Client: The target is cytochrome c5 from Legionella: MRFLSRLLLLLLSTTLWAASHHPQDFLKEVRGRSDEGRQIVNHYCANCHATKPLIELGAPKIGQASDWEPRLKAGLELLFQQADTGINAMPARGGCFECSDEQLKLAILALLPEKVIIDQKLIKKFLEKTNS

My starting design is an antibody Fv: VH: EVQLQESGPSLVKPSQTLSLTCSVTGDSVSDDSWSWIRKFPGNKLEYMGYITSSGNTYYHPSLKSRISITRDTSKNQYYLQLNSVTTEDTATYYCASGTHDVWGAGTTVTVSS VL: DIVLTQSPATLSVTPGDSVSLSCRASQSVIFLLHWYQQKSHESPRLLIKYAAVLESGIPSRFSGSGSGTDFTLSINSVETEDFGMYFCQQAYQEPLTFGGGTKLEIK

In silico complex, binder last:
């Protein structure tokens, strides 16, 4: 009885540890690879932000300028703060609490229209603050 | 501090397999992705491939038939094997972290009979 | 494969000059372009990431600009330690590719 109880506890512990490390395994997998921001978007954000989202909450859609331009008027820093803390139906950090701030910023940039992310002064300012 | 150091032969004969080791200190080889890059005579750089934290690999398409990148987490090392080398594989070989902010010193490999 | 064309191939300057090195991509890489320096007998060093973000520890005389297909590395007041090779590298899609390099040499 005691050996079976301890063995069952060990088995439960291993399954719990495996489940709790699943998001960290993904982020390690994509770190430093090409298109890291888009990969994070696909894993954490696309259920609501895709062109045909699984969860239709009126979230701004990937790359759609008409959706993002009004939200960008207050700047990328506010957009990051909203993503970081959550806003309306969007959970804090899109549910990626394991993401670094740089990873979250790369994901945000991957949601935005190309004409925004080719503004190098804006992108420089946004990404430089990751190191503070 | 993460540090990388390449080791292996400096001379390999044509048709043989080039085998290189990268020793990693200051980080676990299972906690990042790790790259192999080479520089040819004439200062041309080629990104050869990488191994991810989960052990998945990516290889440059031109090398895919003869390259292998592996790791040994118990030794904290990762490896390059390049099969069927020719004189065109003569280069300086670098290991680098996945974000390429840390590089090894490089090891020059000459393929010659 | 995305081809990166660097120009000029060689740039001969006197210390104190300001210079610009060009990298042109065969298709848009948005902001996903990095710059490396490699001095003689050294490994490459990351200078600039994401087209314009200076890597920690890199002197402020280095700067990057551009987006899409056209990128520039600028060095204000070249110092003697700056001579060597400069490479651009795209991180937009695999295979990751490098430019052919620009040699910065003393006049």
């Amino acid at each position: 009885m005691r050996f079976l109880s301890r063995l069952l506890l060990l088995l439960l512990s291993t399954t719990l540890w495996a489940a709790s490390h699943h998001p960290q395994d993904f982020l390690k997998e994509v770190r430093g690879r090409s298109d890291e921001g888009r990969q994070i978007v696909n894993h954490y954000c696309a259920n609501c932000h895709a062109t045909k989202p699984l969860i239709e909450l009126g979230a701004p859609k990937i790359g759609q300028a008409s959706d993002w331009e009004p939200r960008l008027k207050a700047g990328l820093e506010l957009l990051f703060q909203q993503a970081d803390t959550g806003i309306n139906a969007m959970p804090a950090r899109g549910g990626c609490f394991e993401c670094s701030d740089e990873q979250l910023k790369l994901a945000i940039l991957a949601l935005l229209p190309e004409k925004v992310i080719i503004d190098q002064k804006l992108i420089k300012k946004f990404l430089e603050k990751t190191n503070s | 501090e993460v540090q990388l150091q390449e080791s292996g032969p400096s001379l390999v004969k044509p048709s043989q397999t080039l085998s290189l080791t990268c020793s990693v200190t200051g980080d676990s080889v299972s906690d990042d992705s790790w790259s192999w890059i080479r520089k040819f005579p004439g200062n041309k750089l080629e990104y050869m491939g990488y191994i991810t934290s989960s052990g998945n690999t990516y290889y440059h398409p031109s090398l895919k038939s003869r390259i292998s990148i592996t790791r040994d987490t118990s030794k904290n090392q990762y490896y390059l094997q390049l099969n069927s080398v020719t004189t065109e594989d003569t280069a300086t070989y670098y290991c680098a972290s996945g974000t390429h902010d840390v590089w090894g010193a490089g090891t020059t490999v000459t393929v010659s009979s | 494969d995305i081809v990166l064309t660097q120009s000029p191939a060689t740039l001969s300057v006197t210390p104190g000059d300001s210079v610009s090195l060009s990298c042109r991509a065969s298709q848009s890489v948005i902001f996903l372009l990095h710059w490396y320096q490699q001095k003689s007998h050294e490994s490459p060093r990351l200078l600039i990431k994401y087209a314009a973000v200076l890597e920690s520890g890199i002197p402020s005389r280095f700067s990057g600009s551009g987006s899409g297909t056209d990128f520039t590395l600028s060095i204000n007041s070249v110092e003697t330690e700056d001579f060597g090779m400069y490479f651009c590298q795209q991180a937009y899609q695999e295979p990751l590719t490098f430019g052919g390099g620009t040699k910065l040499e003393i006049k």

How does it sit?

Consultant: The structures and outcomes here all come from computation, not laboratory measurement. Numbering is sequential along each chain; residues marked heavy or light are the antibody's, and the rest are the target's.

The heavy chain meets a charged patch: heavy Asp31 forms a salt bridge with Lys28, heavy Thr52, Ser54 and Asn56 hydrogen-bond to Glu29, and heavy Tyr50 to Arg33. The light chain covers a largely hydrophobic helical surface, where light Phe31 lies against Leu106, Leu109, Ile117, Ile123 and Leu127. This is our first template, meaning the best design so far, on which each new one is built.

Client: What about heavy aspartate 32 to threonine with light serine 28 to threonine? The originals only graze Arg31 and Glu114, respectively.

Consultant: The predicted effect is strongly negative, so the template stays. No reliable binding arrangement emerges, and such faint original contacts don't explain the loss.

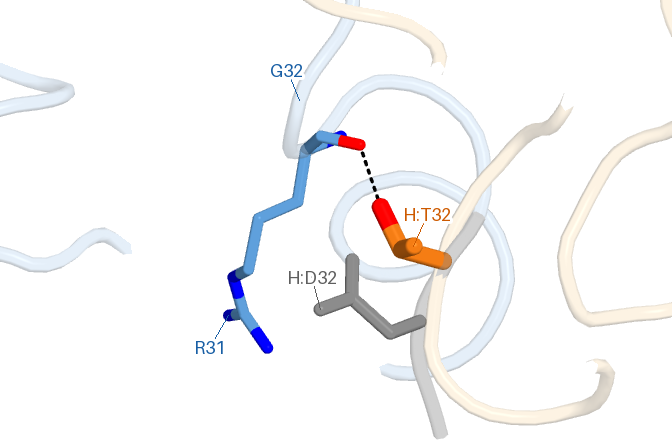
Heavy aspartate 32 to threonine near Arg31 and Gly32, with the old side chain gray, the new one orange and target residues blue. These views use one predicted model apiece and draw its polar contacts as dashes; some don't hold up in repeat predictions, and the text doesn't count them.

Client: And light tyrosine 50 to phenylalanine? The tyrosine hydrogen-bonds to Glu102 and rests against Leu106 and Leu127.

Consultant: This design scores below the template and is set aside. Its placement is uncertain, but phenylalanine lacks the hydroxyl that reaches Glu102, so that bond may matter in this template.

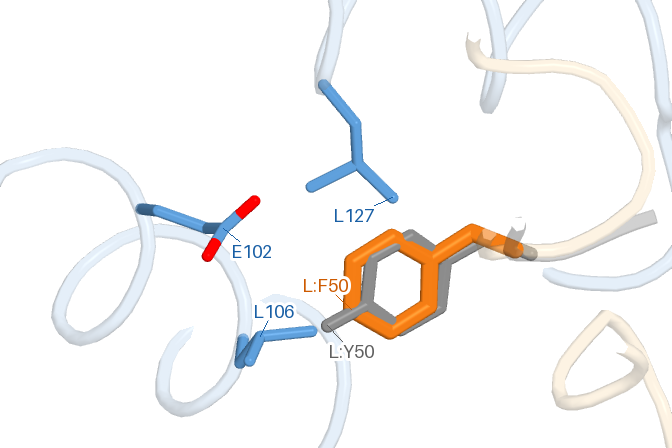
Light tyrosine 50 to phenylalanine, with target Glu102, Leu106 and Leu127.

Client: Heavy serine 53 to proline? The serine touches Lys28 and hydrogen-bonds to the backbone of Lys28 and Glu29.

Consultant: The modelled interface improves, and proline joins the template. It gives up those bonds and nestles against both residues. Its compact ring may fit the helix well or stiffen the antibody loop.

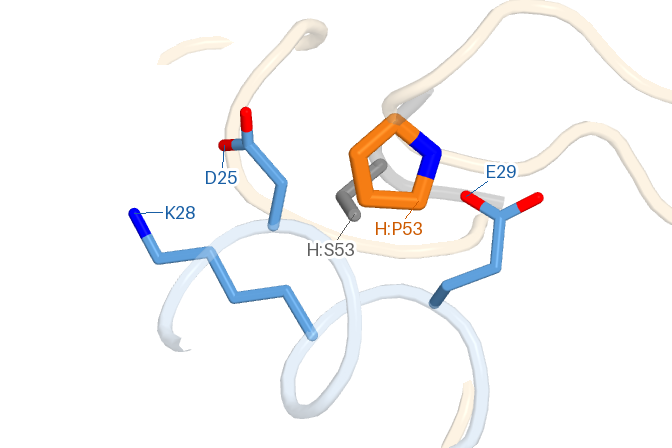
Heavy serine 53 to proline, with target Asp25, Lys28 and Glu29.

Client: Take heavy glycine 98 to leucine with light leucine 32 to lysine. The glycine just brushes Arg31 and Gly32, and light Leu32 brushes Asp35.

Consultant: The design is predicted to bind more tightly, and both mutations carry forward. Heavy Leu98 lies against Gly32 and Arg33, while light Lys32 hydrogen-bonds to the Ser34 backbone. Elsewhere, Arg33 switches its hydrogen bond from heavy Tyr50 to heavy Tyr58, light Val53 gains contact with Leu127, and light Leu96 eases off Ser34. A fuller grip on the target loop probably helps, though neither mutation can be credited alone.

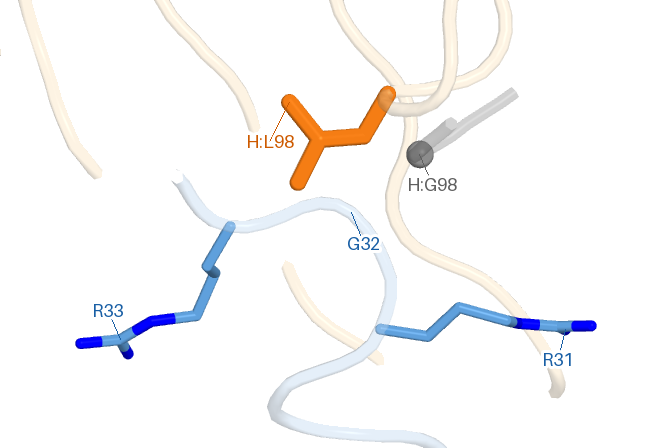
Heavy glycine 98 to leucine, with target Arg31, Gly32 and Arg33.

Client: Heavy proline 53 to leucine, plus light isoleucine 30 to methionine? The proline contacts Lys28 and Glu29; the isoleucine contacts Glu114, Ile117 and Ile118.

Consultant: The pair is expected to reduce affinity and is dropped. Leucine keeps Lys28 but meets Glu29 through a backbone hydrogen bond, and methionine loses Ile118. The Lys28 salt bridge also goes, as do the Arg33 contacts of heavy Tyr58 and Leu98. The longer side chains may nudge the antibody out of position.

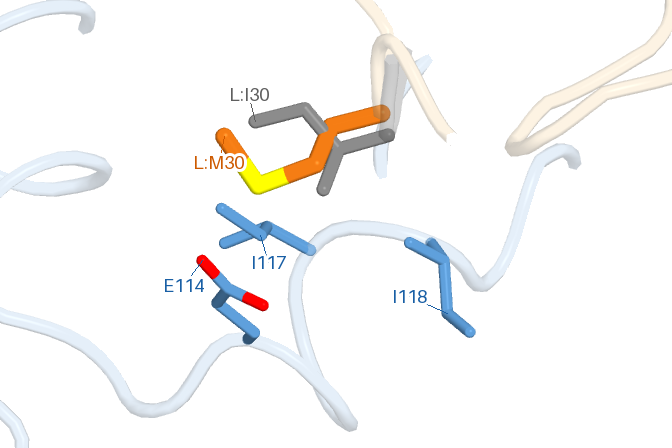
Light isoleucine 30 to methionine, with target Glu114, Ile117 and Ile118.

Client: How about heavy tyrosine 50 to aspartate and heavy leucine 98 to alanine? Both originals lean on Arg33, and the leucine on Gly32 too.

Consultant: The design scores about level with the template, which stands. Alanine hardly reaches the loop, but heavy Asp50 and light Glu94 form salt bridges with Arg33, while heavy Tyr58 trades its hydrogen bond there for packing. Charge pairing may offset what is lost.

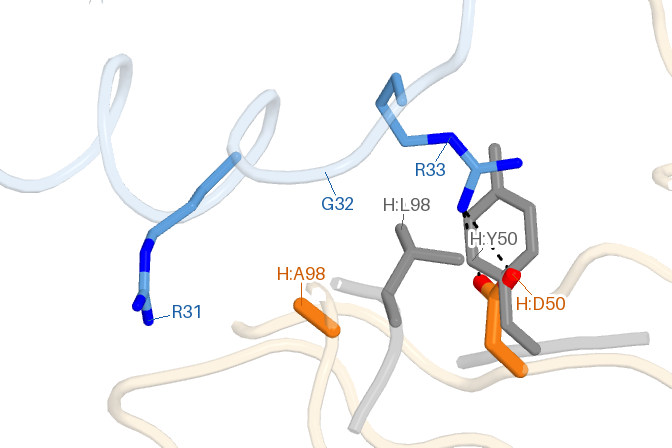
Heavy leucine 98 to alanine and heavy tyrosine 50 to aspartate, with target Arg31, Gly32 and Arg33.

Client: Heavy serine 54 to alanine with heavy tyrosine 58 to asparagine? The old side chains hydrogen-bond to Glu29 and Arg33, respectively.

Consultant: The predicted effect is neutral, and neither is adopted. Heavy Ala54 retains a backbone bond to Glu29, while heavy Asn58 has no lasting contact. Both side-chain bonds appear dispensable here.

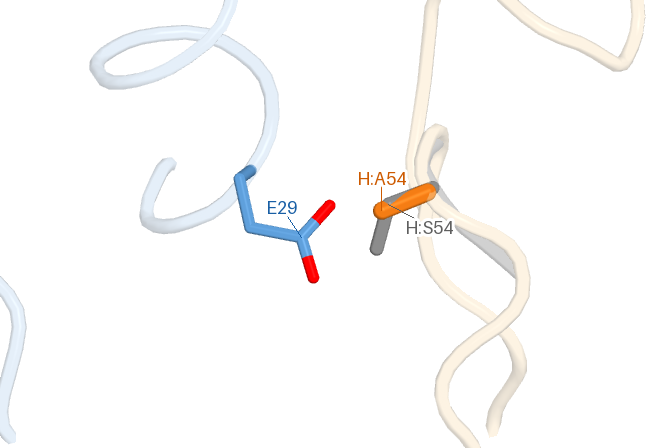
Heavy serine 54 to alanine, with target Glu29.

Client: Consider heavy asparagine 56 to histidine and light phenylalanine 31 to leucine. The asparagine hydrogen-bonds to Glu29; the phenylalanine now sits among Leu109, Ile117, Ile123 and Leu127.

Consultant: The modelled interface deteriorates, so the template holds. Histidine scarcely meets Glu29, leucine reaches only Gln120 and Ile123, and heavy Tyr50 and Tyr58 lose their Arg33 contacts. Leucine may be too small to span the hydrophobic patch, though its effect isn't isolated.

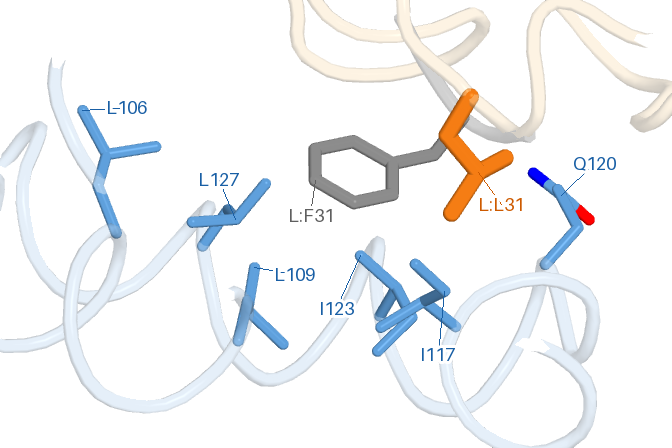
Light phenylalanine 31 to leucine, with target Leu109, Ile117, Gln120, Ile123 and Leu127.

Client: Heavy aspartate 32 to isoleucine, with heavy leucine 98 to alanine? The aspartate now makes a salt bridge with Arg31, and the leucine covers Gly32 and Arg33.

Consultant: Expected affinity is about unchanged, and we keep the template. Isoleucine finds no steady partner, alanine only skims the loop, and heavy Tyr50 leaves Arg33. The contacts don't explain why these losses are tolerated.

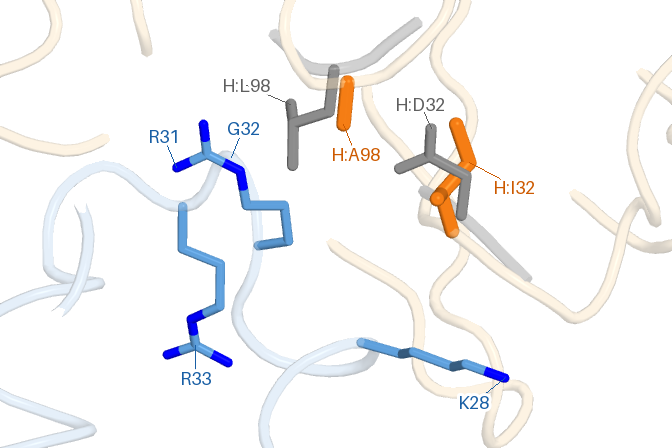
Heavy leucine 98 to alanine and heavy aspartate 32 to isoleucine, with target Lys28, Arg31, Gly32 and Arg33.

Client: What does light tyrosine 50 to phenylalanine do on this template? The tyrosine still contacts Glu102, Leu106 and Leu127.

Consultant: It scores about the same, so tyrosine stays. Phenylalanine keeps both leucine contacts without the Glu102 bond. Since this mutation hurt earlier, the changes adopted in between may make the interface less dependent on that bond.

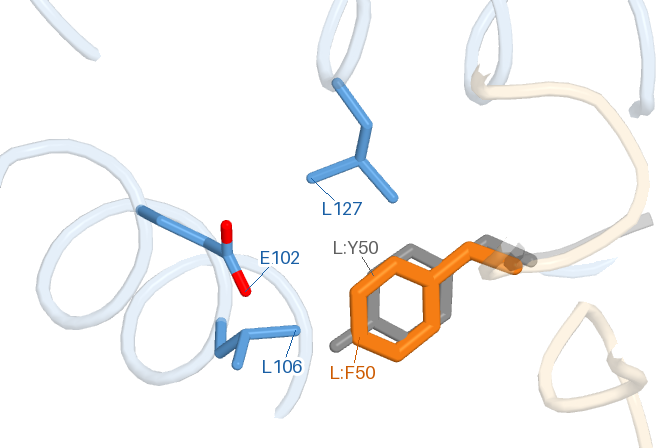
Light tyrosine 50 to phenylalanine beside target Glu102, Leu106 and Leu127.

Client: Heavy proline 53 to valine and light leucine 96 to threonine? The proline rests on Lys28 and Glu29; the leucine grazes Ser34.

Consultant: The design is predicted to bind about as tightly, leaving the template in place. Valine touches Lys28 and makes a backbone bond to Glu29, while threonine has no consistent contact. A compact side chain may be enough at heavy 53.

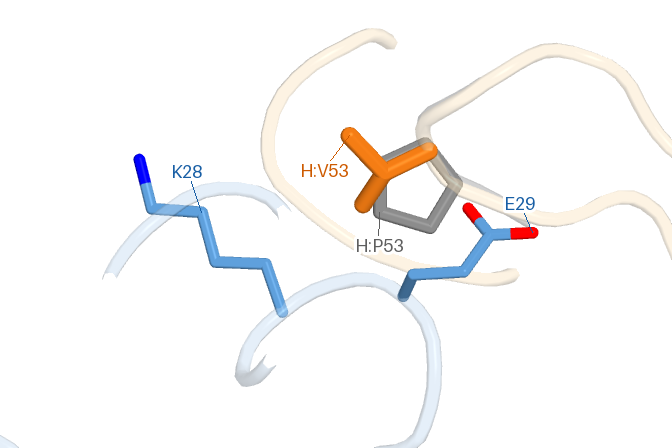
Heavy proline 53 to valine, with target Lys28 and Glu29.

Client: What of heavy tyrosine 50 to aspartate, heavy serine 54 to aspartate and heavy leucine 98 to tryptophan? The tyrosine meets Arg33, the serine Glu29, and the leucine Gly32 and Arg33.

Consultant: This scores far below the template and is discarded. There is no dependable structure to inspect. Heavy Asp50 was tolerated alongside heavy Ala98, so I suspect repulsion between heavy Asp54 and Glu29, crowding by tryptophan, or both.

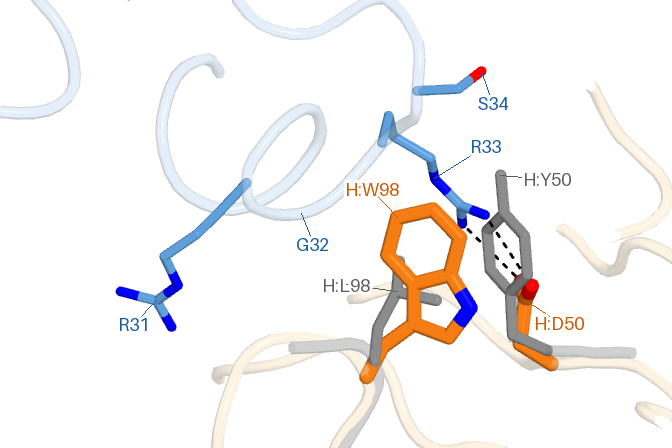
Heavy leucine 98 to tryptophan and heavy tyrosine 50 to aspartate, with target Arg31 through Ser34.

Client: And heavy asparagine 56 to lysine, light phenylalanine 31 to tyrosine and light alanine 91 to asparagine? The originals respectively bond to Glu29, cover the hydrophobic patch and brush Ser34.

Consultant: The predicted effect is positive, and all three enter the template. Light Tyr31 preserves the ring's contacts, light Asn91 settles against Ser34, and heavy Lys56 hardly touches Glu29. The added packing may help, as may lysine's longer-range attraction to glutamate, but their contributions can't be separated.

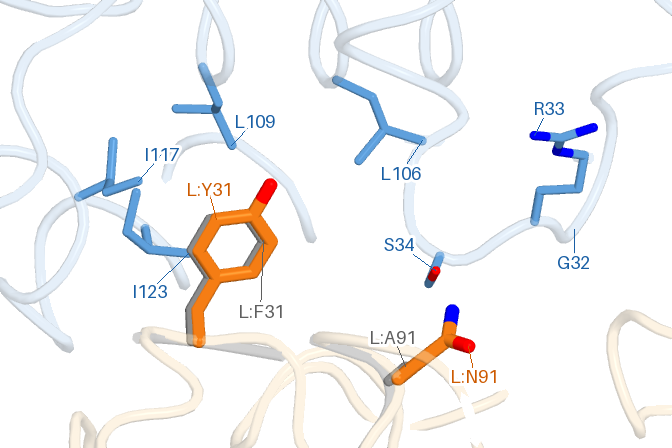
Light phenylalanine 31 to tyrosine and light alanine 91 to asparagine, with target residues including Ser34, Leu109, Ile117 and Ile123.

Client: Light glutamine 93 to glutamate? The glutamine has only a glancing contact with Ser34.

Consultant: The modelled interface holds steady, as does the template. Glutamate is equally peripheral, probably leaving its charge little to act on.

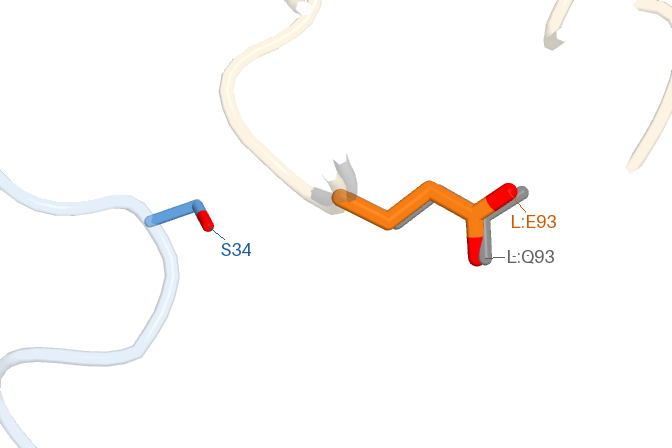
Light glutamine 93 to glutamate, with target Ser34.

Client: Which design is best overall?

Consultant: The one carrying heavy Pro53, Lys56 and Leu98 with light Tyr31, Lys32 and Asn91. It scores far above the start, with moderate confidence in its predicted interface: VH: EVQLQESGPSLVKPSQTLSLTCSVTGDSVSDDSWSWIRKFPGNKLEYMGYITPSGKTYYHPSLKSRISITRDTSKNQYYLQLNSVTTEDTATYYCASLTHDVWGAGTTVTVSS VL: DIVLTQSPATLSVTPGDSVSLSCRASQSVIYKLHWYQQKSHESPRLLIKYAAVLESGIPSRFSGSGSGTDFTLSINSVETEDFGMYFCQQNYQEPLTFGGGTKLEIK

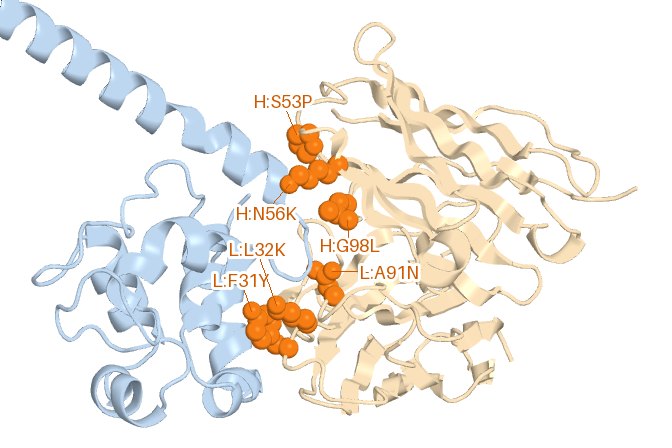
The whole final complex, with the target pale blue, the antibody pale orange and side chains that differ from the start as orange spheres.

Client: So what does this target want from a binder?

Consultant: On the hydrophobic helices, the predictions favor aromatic rings at light 31 and 50, with isoleucine at light 30. Polar partners line the rim: light Lys49 and Tyr50 for Glu102, and light Tyr92 for Glu114.

At Lys28 and Glu29, they favor compact proline or valine at heavy 53, supported by acidic heavy Asp31 and hydrogen-bonding heavy Thr52. Along the loop, polar light Lys32 and Asn91 engage Ser34, though both arrive with other mutations. Arg33 accepts tyrosine at heavy 50 or, in one combination, aspartate, and heavy 98 accommodates leucine or alanine.

The predictions argue against leucine at light 31, longer side chains at heavy 53 and light 30, an acid at heavy 54 with great bulk at heavy 98, and paired threonines at heavy 32 and light 28. Each warning comes from combined mutations, so the individual culprit remains uncertain.